# Nanobody substitutions against a putative TetR family regulator

A helical glutamate, held between a lysine and an arginine of the starting nanobody, was the most distinctive residue of this site. It belonged to the target, a putative TetR family transcriptional regulator from Gordoniaceae, possibly represented here by one domain. All structures and binding effects below were computed, and none was measured.

Target sequence: MVAQAQTRRRIKEIGRQMLLDEGYTAASIASIAEEAGFTTGAFYSNFTSKAQLTLEVLADLQQECQDELADILAAPADADVIDRLHTWCNRLLDSGWPRLELEFALSIRGDDELVATEGDRNREAVNGLAPLIAERLPVPSTGPFAAENVAEMILNMAFGIAVRNVIDPRVTADGIFESIRTVMSAQVADG

Starting nanobody: QVQLVESGGGLVQAGGSLRLSCAASRRTGSIKAMAWFRQAPGKEREFVAKIRWGSGYTTYGDSVKGRFTISRDKGKNTVYLQMDSLKPEDTAVYYCAATLSWTLLRGEEEVDYWGQGTQVTVSS

Modelled complex:
């Protein structure tokens, strides 16, 4: 029904903003519903729980992230692409998304079904990143530097930066991109 | 789009066993979970079992726990329902369901694709 679809969309939109701004624990169902202009009953008519809403929000953010990355990587690898990636990564760190990912993962530990579902979503993040790597880098088809293993390394590093950034805002993507630019300069000079 | 093709339904004596199969027409990479629901005459459709496609994590309805087992074969794009110790109250049309969305698939509204259903009849 059109009215319920609009209500669900509005609750999800407001929930996304509040989850990113305040985090999983602090953003309550009551506050999300109120800010969206609805009752808690209207919330439960559309989402079985805050966890279900959060899962959908994180899935949307993951898809958007993959789409944005693919757009940036569509251009030839050069300093402009590296600068765009650098700015993009720091924007993601500032968005609240990595903190939300971490807080949700820790909050659901006692719910085996949610853990299994998030494990599947995490595997799909690797599967989404790996082809982008394979299109842009001369990676072997097997072994420790195959695209899926490089994707794993990138995601682990991104989580490490994000965790440290929560407690030390000086930890950003700047260091990684300084290293990337140094390697790219050495390769161009050699070639 | 996904087509779900069920098989394995039929007539069985109480206490017997039956195995349902549901083959998906597409790669399982877009399917997040598959499930079985059933509908007895005059009753609402009810959840039977579901499986997360990636991890294989399973969930069962209370009325079938310990008697039914859901499994999948990722290579064949197929989900199975092994039904043991069947009772007359298990008589229903059994529907295969799939979702392409990151939902827990706790209700019919979260199903993206339904099969046509297969009849299971358990005689006393």
């Amino acid at each position: 029904m059109v009215a319920q679809a609009q209500t669900r969309r509005r609750i999800k939109e407001i929930g996304r903003q509040m989850l990113l701004d305040e985090g999983y624990t602090a953003a309550s169902i009551a506050s999300i519903a109120e800010e969206a202009g609805f009752t808690t009953g209207a919330f439960y008519s559309n989402f079985t729980s805050k966890a279900q809403l959060t899962l959908e929000v994180l899935a949307d953010l993951q898809q958007e992230c993959q789409d944005e990355l693919a757009d940036i990587l569509a251009a030839p690898a050069d300093a402009d692409v590296i600068d765009r990636l650098h700015t993009w990564c720091n924007r993601l760190l500032d968005s609240g998304w990595p903190r939300l990912e971490l807080e949700f993962a820790l909050s659901i530990r006692g719910d085996d079904e949610l853990v299994a579902t998030e494990g599947d979503r995490n595997r799909e993040a690797v599967n989404g990143l790996a082809p982008l790597i394979a299109e842009r880098l001369p990676v072997p088809s097997t072994g420790p530097f195959a695209a899926e293993n490089v994707a794993e390394m990138i995601l682990n590093m991104a989580f490490g930066i994000a965790v440290r950034n929560v407690i030390d805002p000086r930890v950003t993507a700047d260091g990684i991109f300084e290293s990337i630019r140094t390697v790219m300069s050495a390769q161009v000079a050699d070639g | 789009q996904v087509q779900l093709v069920e098989s394995g339904g039929g007539l069985v004596q109480a206490g017997g066993s039956l195995r349902l199969s549901c083959a998906a027409s597409r790669r399982t990479g877009s399917i997040k979970a598959m499930a079985w629901f059933r509908q007895a005459p005059g009753k609402e459709r009810e959840f039977v079992a579901k499986i997360r496609w990636g991890s294989g994590y399973t969930t069962y309805g209370d009325s079938v726990k310990g008697r039914f087992t859901i499994s999948r074969d990722k290579g064949k794009n197929t989900v199975y329902l092994q039904m043991d110790s069947l009772k007359p109250e298990d008589t229903a049309v059994y529907y295969c369901a799939a979702t392409l969305s990151w939902t827990l698939l706790r209700g019919e509204e979260e199903v993206d694709y339904w099969g046509q259903g297969t009849q299971v009849t358990v005689s006393s």

Numbering ran sequentially along each chain, without an antibody scheme. Every substitution was made in the binder, on the current lead, which at first was the starting nanobody.

## 1. Positions 52, 104 and 106

The first candidate combined arginine 52 to leucine, leucine 104 to serine and arginine 106 to lysine. In CDR2, Arg52 had rested on the target's Thr117. In CDR3, Leu104 had packed against the target's Leu55, Glu113 and Leu114, its backbone hydrogen-bonded to Gln52, while Arg106 formed a salt bridge with Glu113.

Relative to the current lead, these substitutions made a far poorer predicted binder. No reliable pose emerged. Losing the hydrophobic bulk at 104 was one plausible cause among the three.

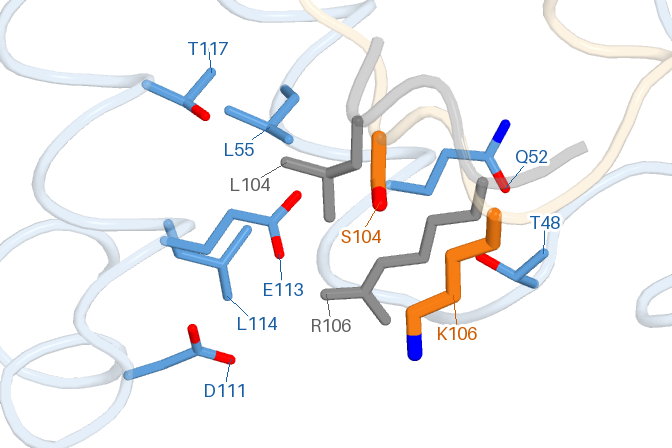
Leucine 104 to serine and arginine 106 to lysine, with old side chains gray, new ones orange and target residues, including Gln52, Leu55, Glu113 and Leu114, blue. Throughout, dashed lines are the polar contacts of just the one model drawn; some don't hold up in repeat predictions, and the text doesn't count them.

## 2. Position 50

This candidate changed lysine 50 to arginine in CDR2, where the lysine had formed a salt bridge with the target's Glu113.

With arginine, the binder likely ranked above the current lead, and it took over that role. The salt bridge persisted, although the binder's Leu104 stopped packing on Glu113. Arginine's broad guanidinium group may have engaged the carboxylate better.

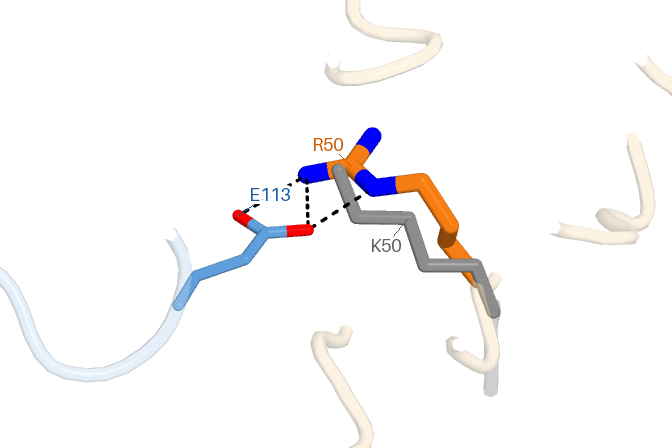
Lysine 50 to arginine beside the target's Glu113.

## 3. Position 104

Next came leucine 104 to isoleucine. The leucine had packed on the target's Leu55, Leu114 and Thr117, with a backbone hydrogen bond to Gln52.

Relative to the current lead, predicted binding deteriorated. Isoleucine kept that bond and Leu114 but traded Leu55 and Thr117 for Glu113. The binder's Thr103 gained a hydrogen bond to the target's Gln52, while Arg106 lost its salt bridges to Asp111 and Glu113. Branching nearer the backbone probably fitted this hydrophobic patch less well.

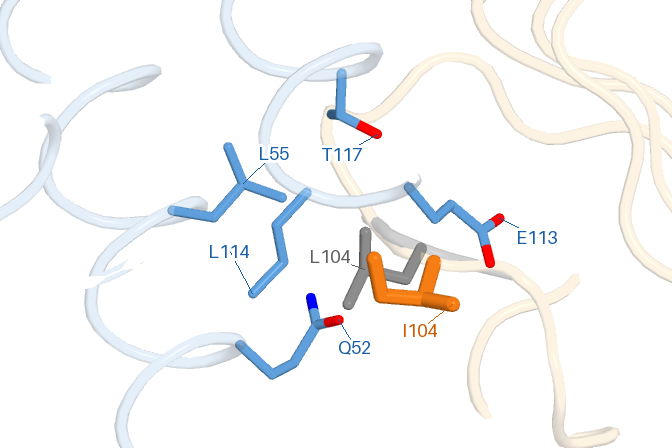
Leucine 104 to isoleucine among the target's Gln52, Leu55, Glu113, Leu114 and Thr117.

## 4. Positions 50, 54 and 104

Arginine 50 to glutamine and glycine 54 to phenylalanine accompanied leucine 104 to isoleucine. Arg50 had paired with the target's Glu113, Gly54's backbone had bonded to Asp120, and Leu104 had occupied the patch around Leu55 and Leu114.

The computed result for binding was a large loss relative to the current lead. The pose shifted, Gln50 only grazed Glu113, Phe54 merely leaned on Asp120, and Ile104 missed both Gln52 and Leu55. Removing the charge at 50 may have compounded the poor isoleucine fit.

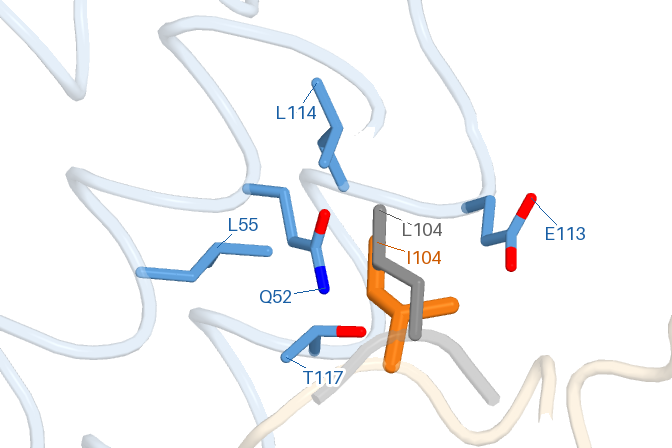
Leucine 104 to isoleucine with the target's Gln52, Leu55, Glu113, Leu114 and Thr117.

## 5. Position 29

In CDR1, the substitution was glycine 29 to glutamate. The glycine had just brushed the target's Glu124.

Predicted binding was essentially steady, and the current lead stayed. Glu29 found no lasting partner, suggesting that it lay outside the working interface.

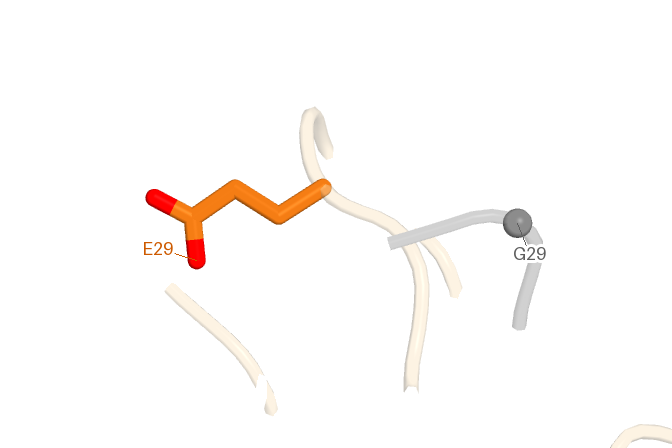
Glycine 29 to glutamate, with the old binder laid onto the new pose and no target residue near enough to draw.

## 6. Positions 29, 55 and 103

This candidate carried glycine 29 to asparagine, serine 55 to aspartate and threonine 103 to isoleucine. Gly29 had skimmed the target's Glu124, Ser55's backbone had bonded to Asp120, and Thr103 had rested on Glu56.

The variant was modelled as a much weaker binder than the current lead. It could not be placed with confidence. Aspartate may have suited the spot beside the target's Asp120 poorly compared with a small neutral serine, but its effect was not isolated.

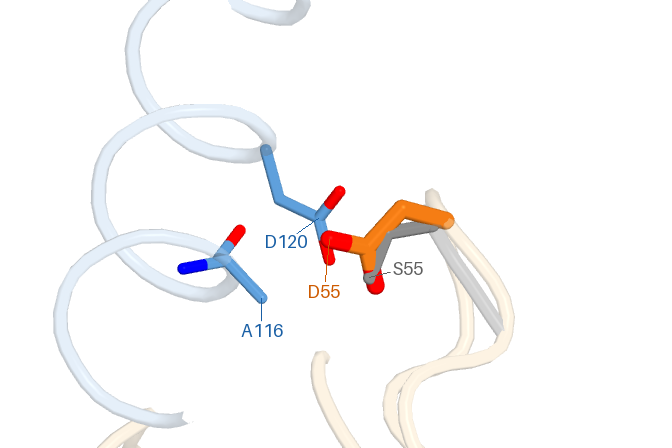
Serine 55 to aspartate near the target's Ala116 and Asp120, with the variant laid onto the earlier design's pose.

## 7. Positions 102 and 110

Tryptophan 102 to tyrosine was paired with glutamate 110 to aspartate, both in CDR3. Trp102 had covered the target's Leu55, Ala59, Thr117, Asp120, Arg121 and Glu124, while Glu110 sat near the like-charged Glu56.

The pair made the nanobody a poorer predicted binder than the current lead. Tyr102 hydrogen-bonded to Glu124 but no longer reached Leu55, and Asp110 had no stable contact. The smaller ring possibly filled the space less completely.

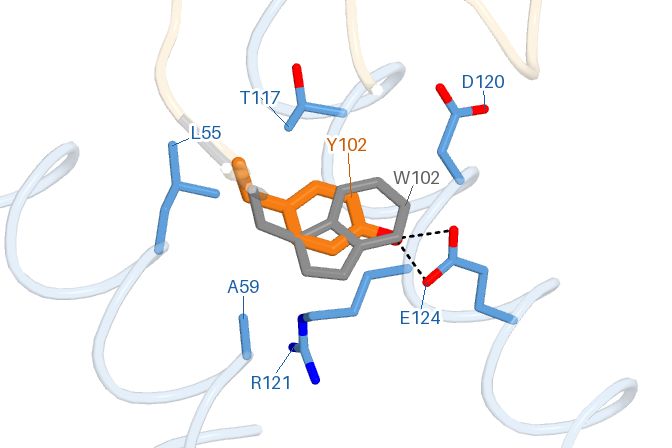
Tryptophan 102 to tyrosine among the target's Leu55, Ala59, Thr117, Asp120, Arg121 and Glu124.

## 8. Position 52

Here the substitution was arginine 52 to lysine. The arginine had both packed on and hydrogen-bonded to the target's Thr117.

With lysine, the binder likely ranked far below the current lead. Lys52 kept the hydrogen bond and moved its packing to the target's Glu113, adding a salt bridge there. These contacts did not explain so large a drop.

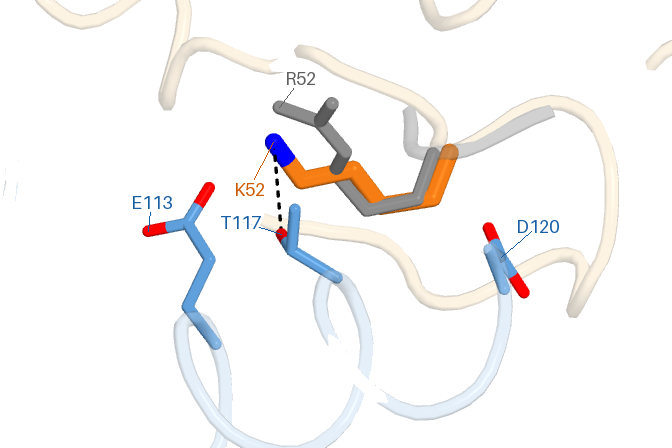
Arginine 52 to lysine near the target's Glu113, Thr117 and Asp120.

## 9. Position 52

The same contacts with the target's Thr117 were at stake in arginine 52 to threonine.

Against the current lead, computed binding declined. Thr52 scarcely reached the target's Thr117 and Asp120. The binder's Arg50 and Ser55 gained hydrogen bonds to those residues, respectively, but Trp102 lost the target's Leu55 and Leu104 lost Thr117. Threonine was probably too short to cover this surface.

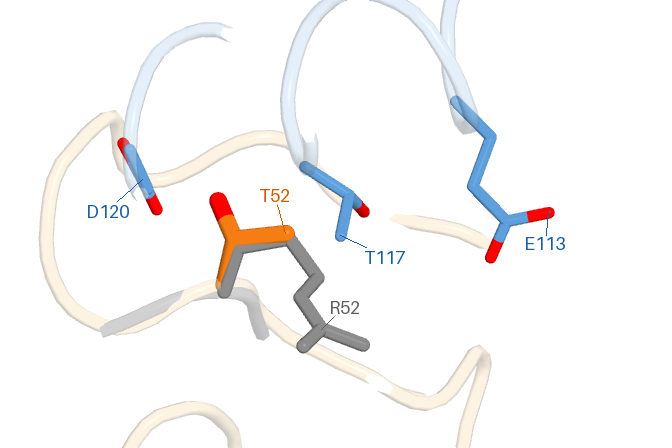
Arginine 52 to threonine near the target's Glu113, Thr117 and Asp120.

## 10. Positions 52 and 109

Arginine 52 to leucine came with glutamate 109 to asparagine. Arg52 had engaged the target's Thr117, whereas Glu109, in CDR3, had no regular partner.

The predicted result was a binding gain over the current lead, and both substitutions were carried forward. Leu52 lay across the target's Ala116, Thr117 and Asp120, and Asn109 bonded to the backbone of Ser45. The binder's Arg50 and Ser55 again gained hydrogen bonds to Thr117 and Asp120. Leucine may have allowed those bonds while supplying the packing that threonine lacked, though Asn109 could also have contributed.

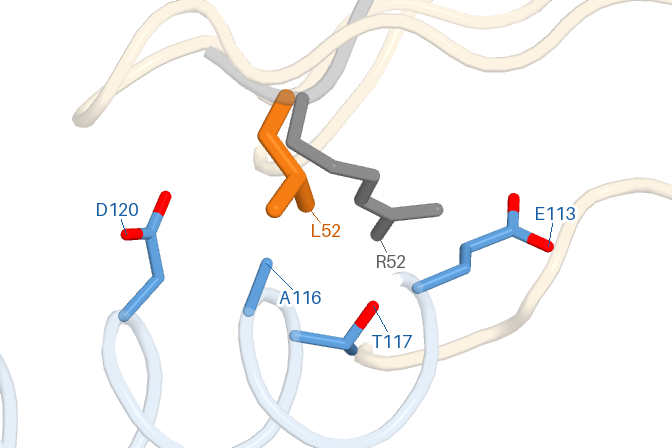
Arginine 52 to leucine beside the target's Glu113, Ala116, Thr117 and Asp120.

## 11. Positions 105, 109 and 110

This candidate combined leucine 105 to arginine, asparagine 109 to arginine and glutamate 110 to aspartate in CDR3. Leu105 had no persistent contact, Asn109 had bonded to the target's Ser45, and Glu110 had packed on Gln52 near Glu56.

Predicted binding was lower than the current lead's. Arg105 touched the target's Thr48 and bonded to the Asn46 backbone, but approached the positive Arg8. Arg109 and Asp110 held no steady contacts. Repulsion from Arg8 was a possible contributor.

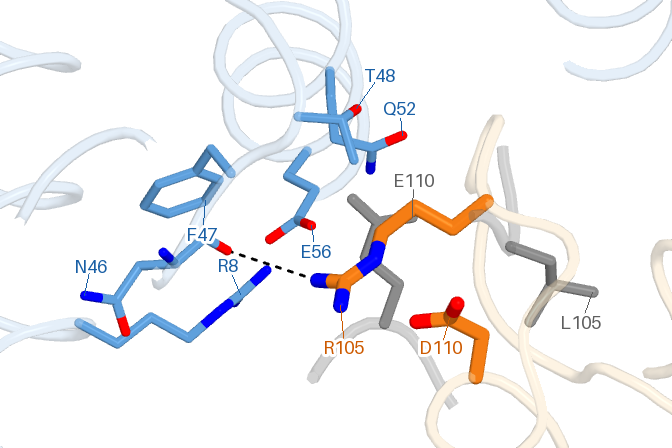
Leucine 105 to arginine and glutamate 110 to aspartate, with target residues including Arg8, Asn46, Thr48 and Glu56.

## 12. Positions 52, 54 and 105

The substitutions were leucine 52 to lysine, glycine 54 to glutamate and leucine 105 to asparagine. Leu52 had covered the target's Ala116, Thr117 and Asp120, Gly54 had grazed Asp120, and Leu105 had no fixed partner.

This variant was a far weaker predicted binder than the current lead. Lys52 formed a salt bridge with the target's Glu113, Glu54 pressed on Asp120 and Arg123, and Asn105 touched Thr48. The binder's Arg50 lost its bond to Thr117. Lysine at 52 had already fared badly alone, and an acid against Asp120 may have added to the cost.

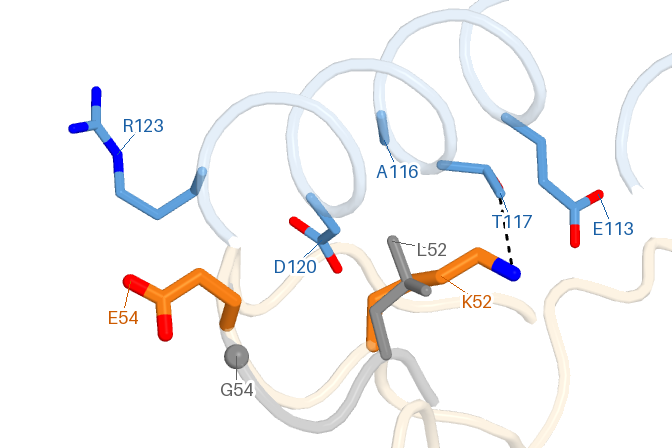
Leucine 52 to lysine and glycine 54 to glutamate, with the target's Glu113, Ala116, Thr117, Asp120 and Arg123.

## 13. Positions 50, 52 and 102

Two reversions, arginine 50 to lysine and leucine 52 to arginine, joined tryptophan 102 to tyrosine. Arg50 had held the target's Glu113 and Thr117, Leu52 had covered Ala116, Thr117 and Asp120, and Trp102 had touched Ala59, Asp120, Arg121 and Glu124.

Together they made a far poorer predicted binder than the current lead. Lys50 kept only the salt bridge, Arg52 touched only Thr117, and the binder's Ser55 lost a hydrogen bond to Asp120. Tyr102 remained well packed, so the thinner CDR2 contacts may have accounted for much of the loss.

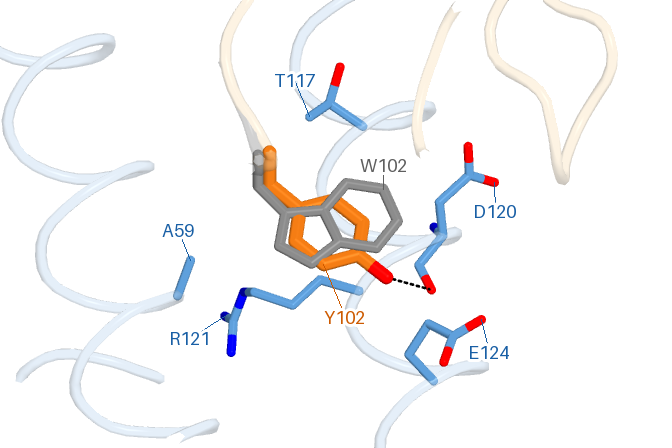
Tryptophan 102 to tyrosine among the target's Ala59, Thr117, Asp120, Arg121 and Glu124.

## 14. Positions 57, 107 and 110

This candidate carried tyrosine 57 to phenylalanine, glycine 107 to leucine and glutamate 110 to aspartate. Tyr57, in CDR2, had packed on the target's Asp112, Glu113 and Ala116. In CDR3, Gly107 had brushed Thr48, and Glu110 had rested on Gln52 near Glu56.

With these substitutions, the binder likely ranked above the current lead, and all three were kept. Phe57 preserved the ring's contacts, Leu107 packed on the target's Asn46, Phe47 and Thr48, and Asp110 formed a salt bridge with Arg8 while staying near Glu56. The binder's Asn109 lost its bond to Ser45. The new loop packing plausibly helped, and may have positioned Asp110, which had found no partner in earlier candidates.

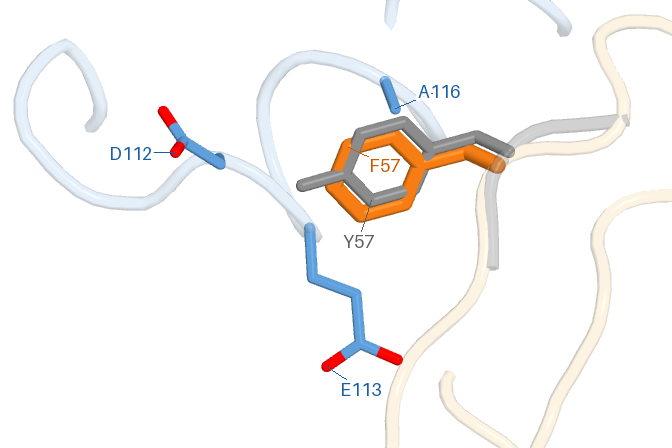
Tyrosine 57 to phenylalanine against the target's Asp112, Glu113 and Ala116.

## 15. Positions 32, 55 and 109

Lysine 32 to histidine was combined with serine 55 to arginine and asparagine 109 to tryptophan. Lys32, in CDR1, had formed a salt bridge with the target's Glu124. Ser55 had hydrogen-bonded to Asp120, and Asn109 had lightly touched Gln4, Arg8, Ser45 and Asn46.

Relative to the current lead, predicted binding deteriorated sharply. No dependable pose was found. Mostly neutral histidine would pair poorly with Glu124, and either bulky newcomer might have crowded the interface, but the causes could not be separated.

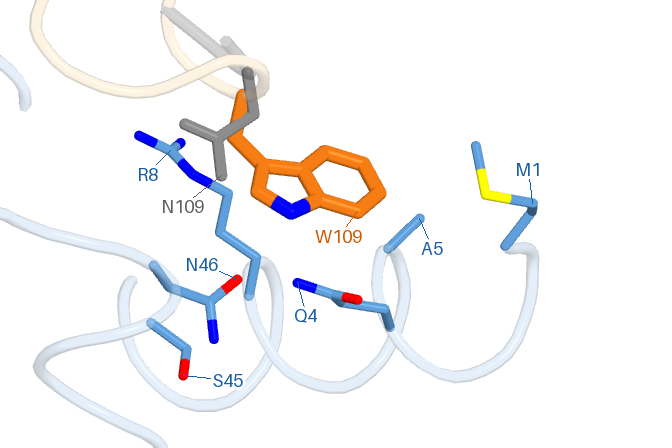
Asparagine 109 to tryptophan near target residues including Gln4, Arg8, Ser45 and Asn46.

## 16. Position 109

Asparagine 109 to lysine replaced a residue in only glancing contact with the target's Gln4, Arg8, Ser45 and Asn46.

The computed result was near parity in binding with the current lead, which was retained. Lys109 bonded to the Ser45 backbone and packed on Ser45 and Asn46. These peripheral contacts apparently added little.

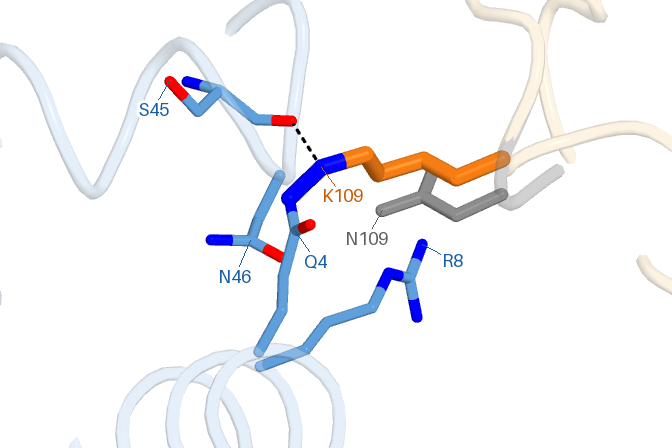
Asparagine 109 to lysine near the target's Gln4, Arg8, Ser45 and Asn46.

## 17. Positions 57 and 104

Phenylalanine 57 to asparagine accompanied leucine 104 to methionine. Phe57 had lain on the target's Asp112, Glu113 and Ala116, and Leu104 on Gln52, Leu55, Glu113 and Leu114.

Predicted binding was far lower than the current lead's. Asn57 retained only Ala116, Met104 lost Gln52 and Leu55, and the binder's Leu107 slipped off Asn46 and Phe47. Reduced packing in both CDRs was the likely cause.

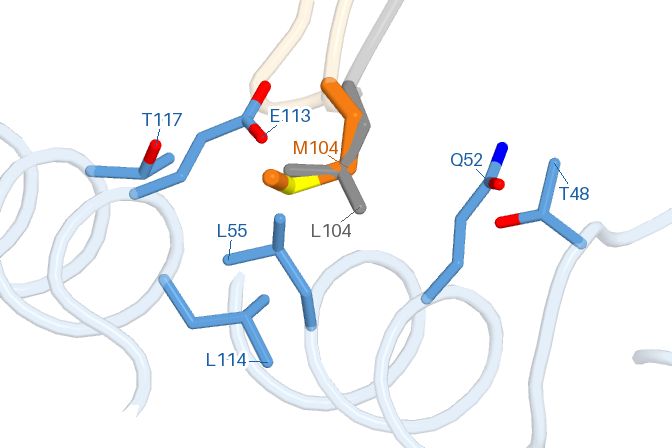
Leucine 104 to methionine among target residues including Gln52, Leu55, Glu113 and Leu114.

## What the predictions favored

Candidate 14 was the overall best, with a confidently modelled interface and far better predicted binding than the start. It carried the new residues Arg50, Leu52, Phe57, Leu107, Asn109 and Asp110.

Final nanobody: QVQLVESGGGLVQAGGSLRLSCAASRRTGSIKAMAWFRQAPGKEREFVARILWGSGFTTYGDSVKGRFTISRDKGKNTVYLQMDSLKPEDTAVYYCAATLSWTLLRLENDVDYWGQGTQVTVSS

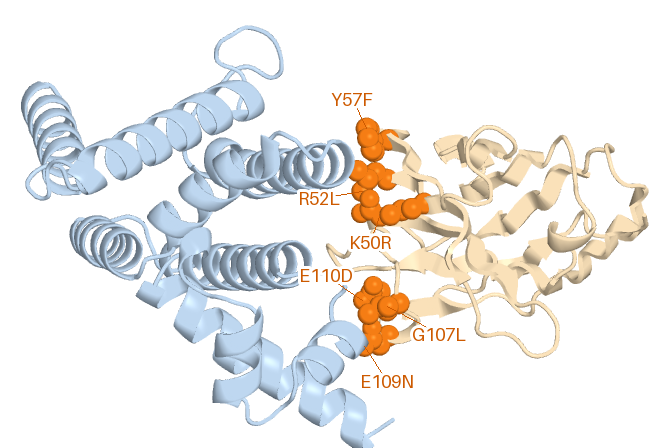
The final complex, with the target pale blue, the binder pale orange and side chains differing from the start shown as orange spheres.

The predictions favored positive charge facing the target's acidic helical surface: the binder's Arg50 and Arg106 at Glu113, and Lys32 at Glu124. Small Gly54 and Ser55 supplied hydrogen bonds to the target's Asp120. Between these polar contacts, the favored side chains were hydrophobic: leucine at binder position 52, an aromatic ring at 57, tryptophan at 102 and leucine at 104 against the target's Leu55 and Leu114. The binder's Leu107 and Asp110 extended the interface to the target's Thr48 loop and Arg8, though neither was tested alone. Binder positions 29 and 109 tolerated glutamate and lysine, respectively.

The clearest things to avoid were lysine or threonine at binder position 52 and isoleucine at 104. On weaker evidence from combined substitutions, the predictions also disfavored bulky or charged residues at 54 and 55, smaller side chains in place of the rings at 57 and 102, and loss of the positive charge at 32 or 50.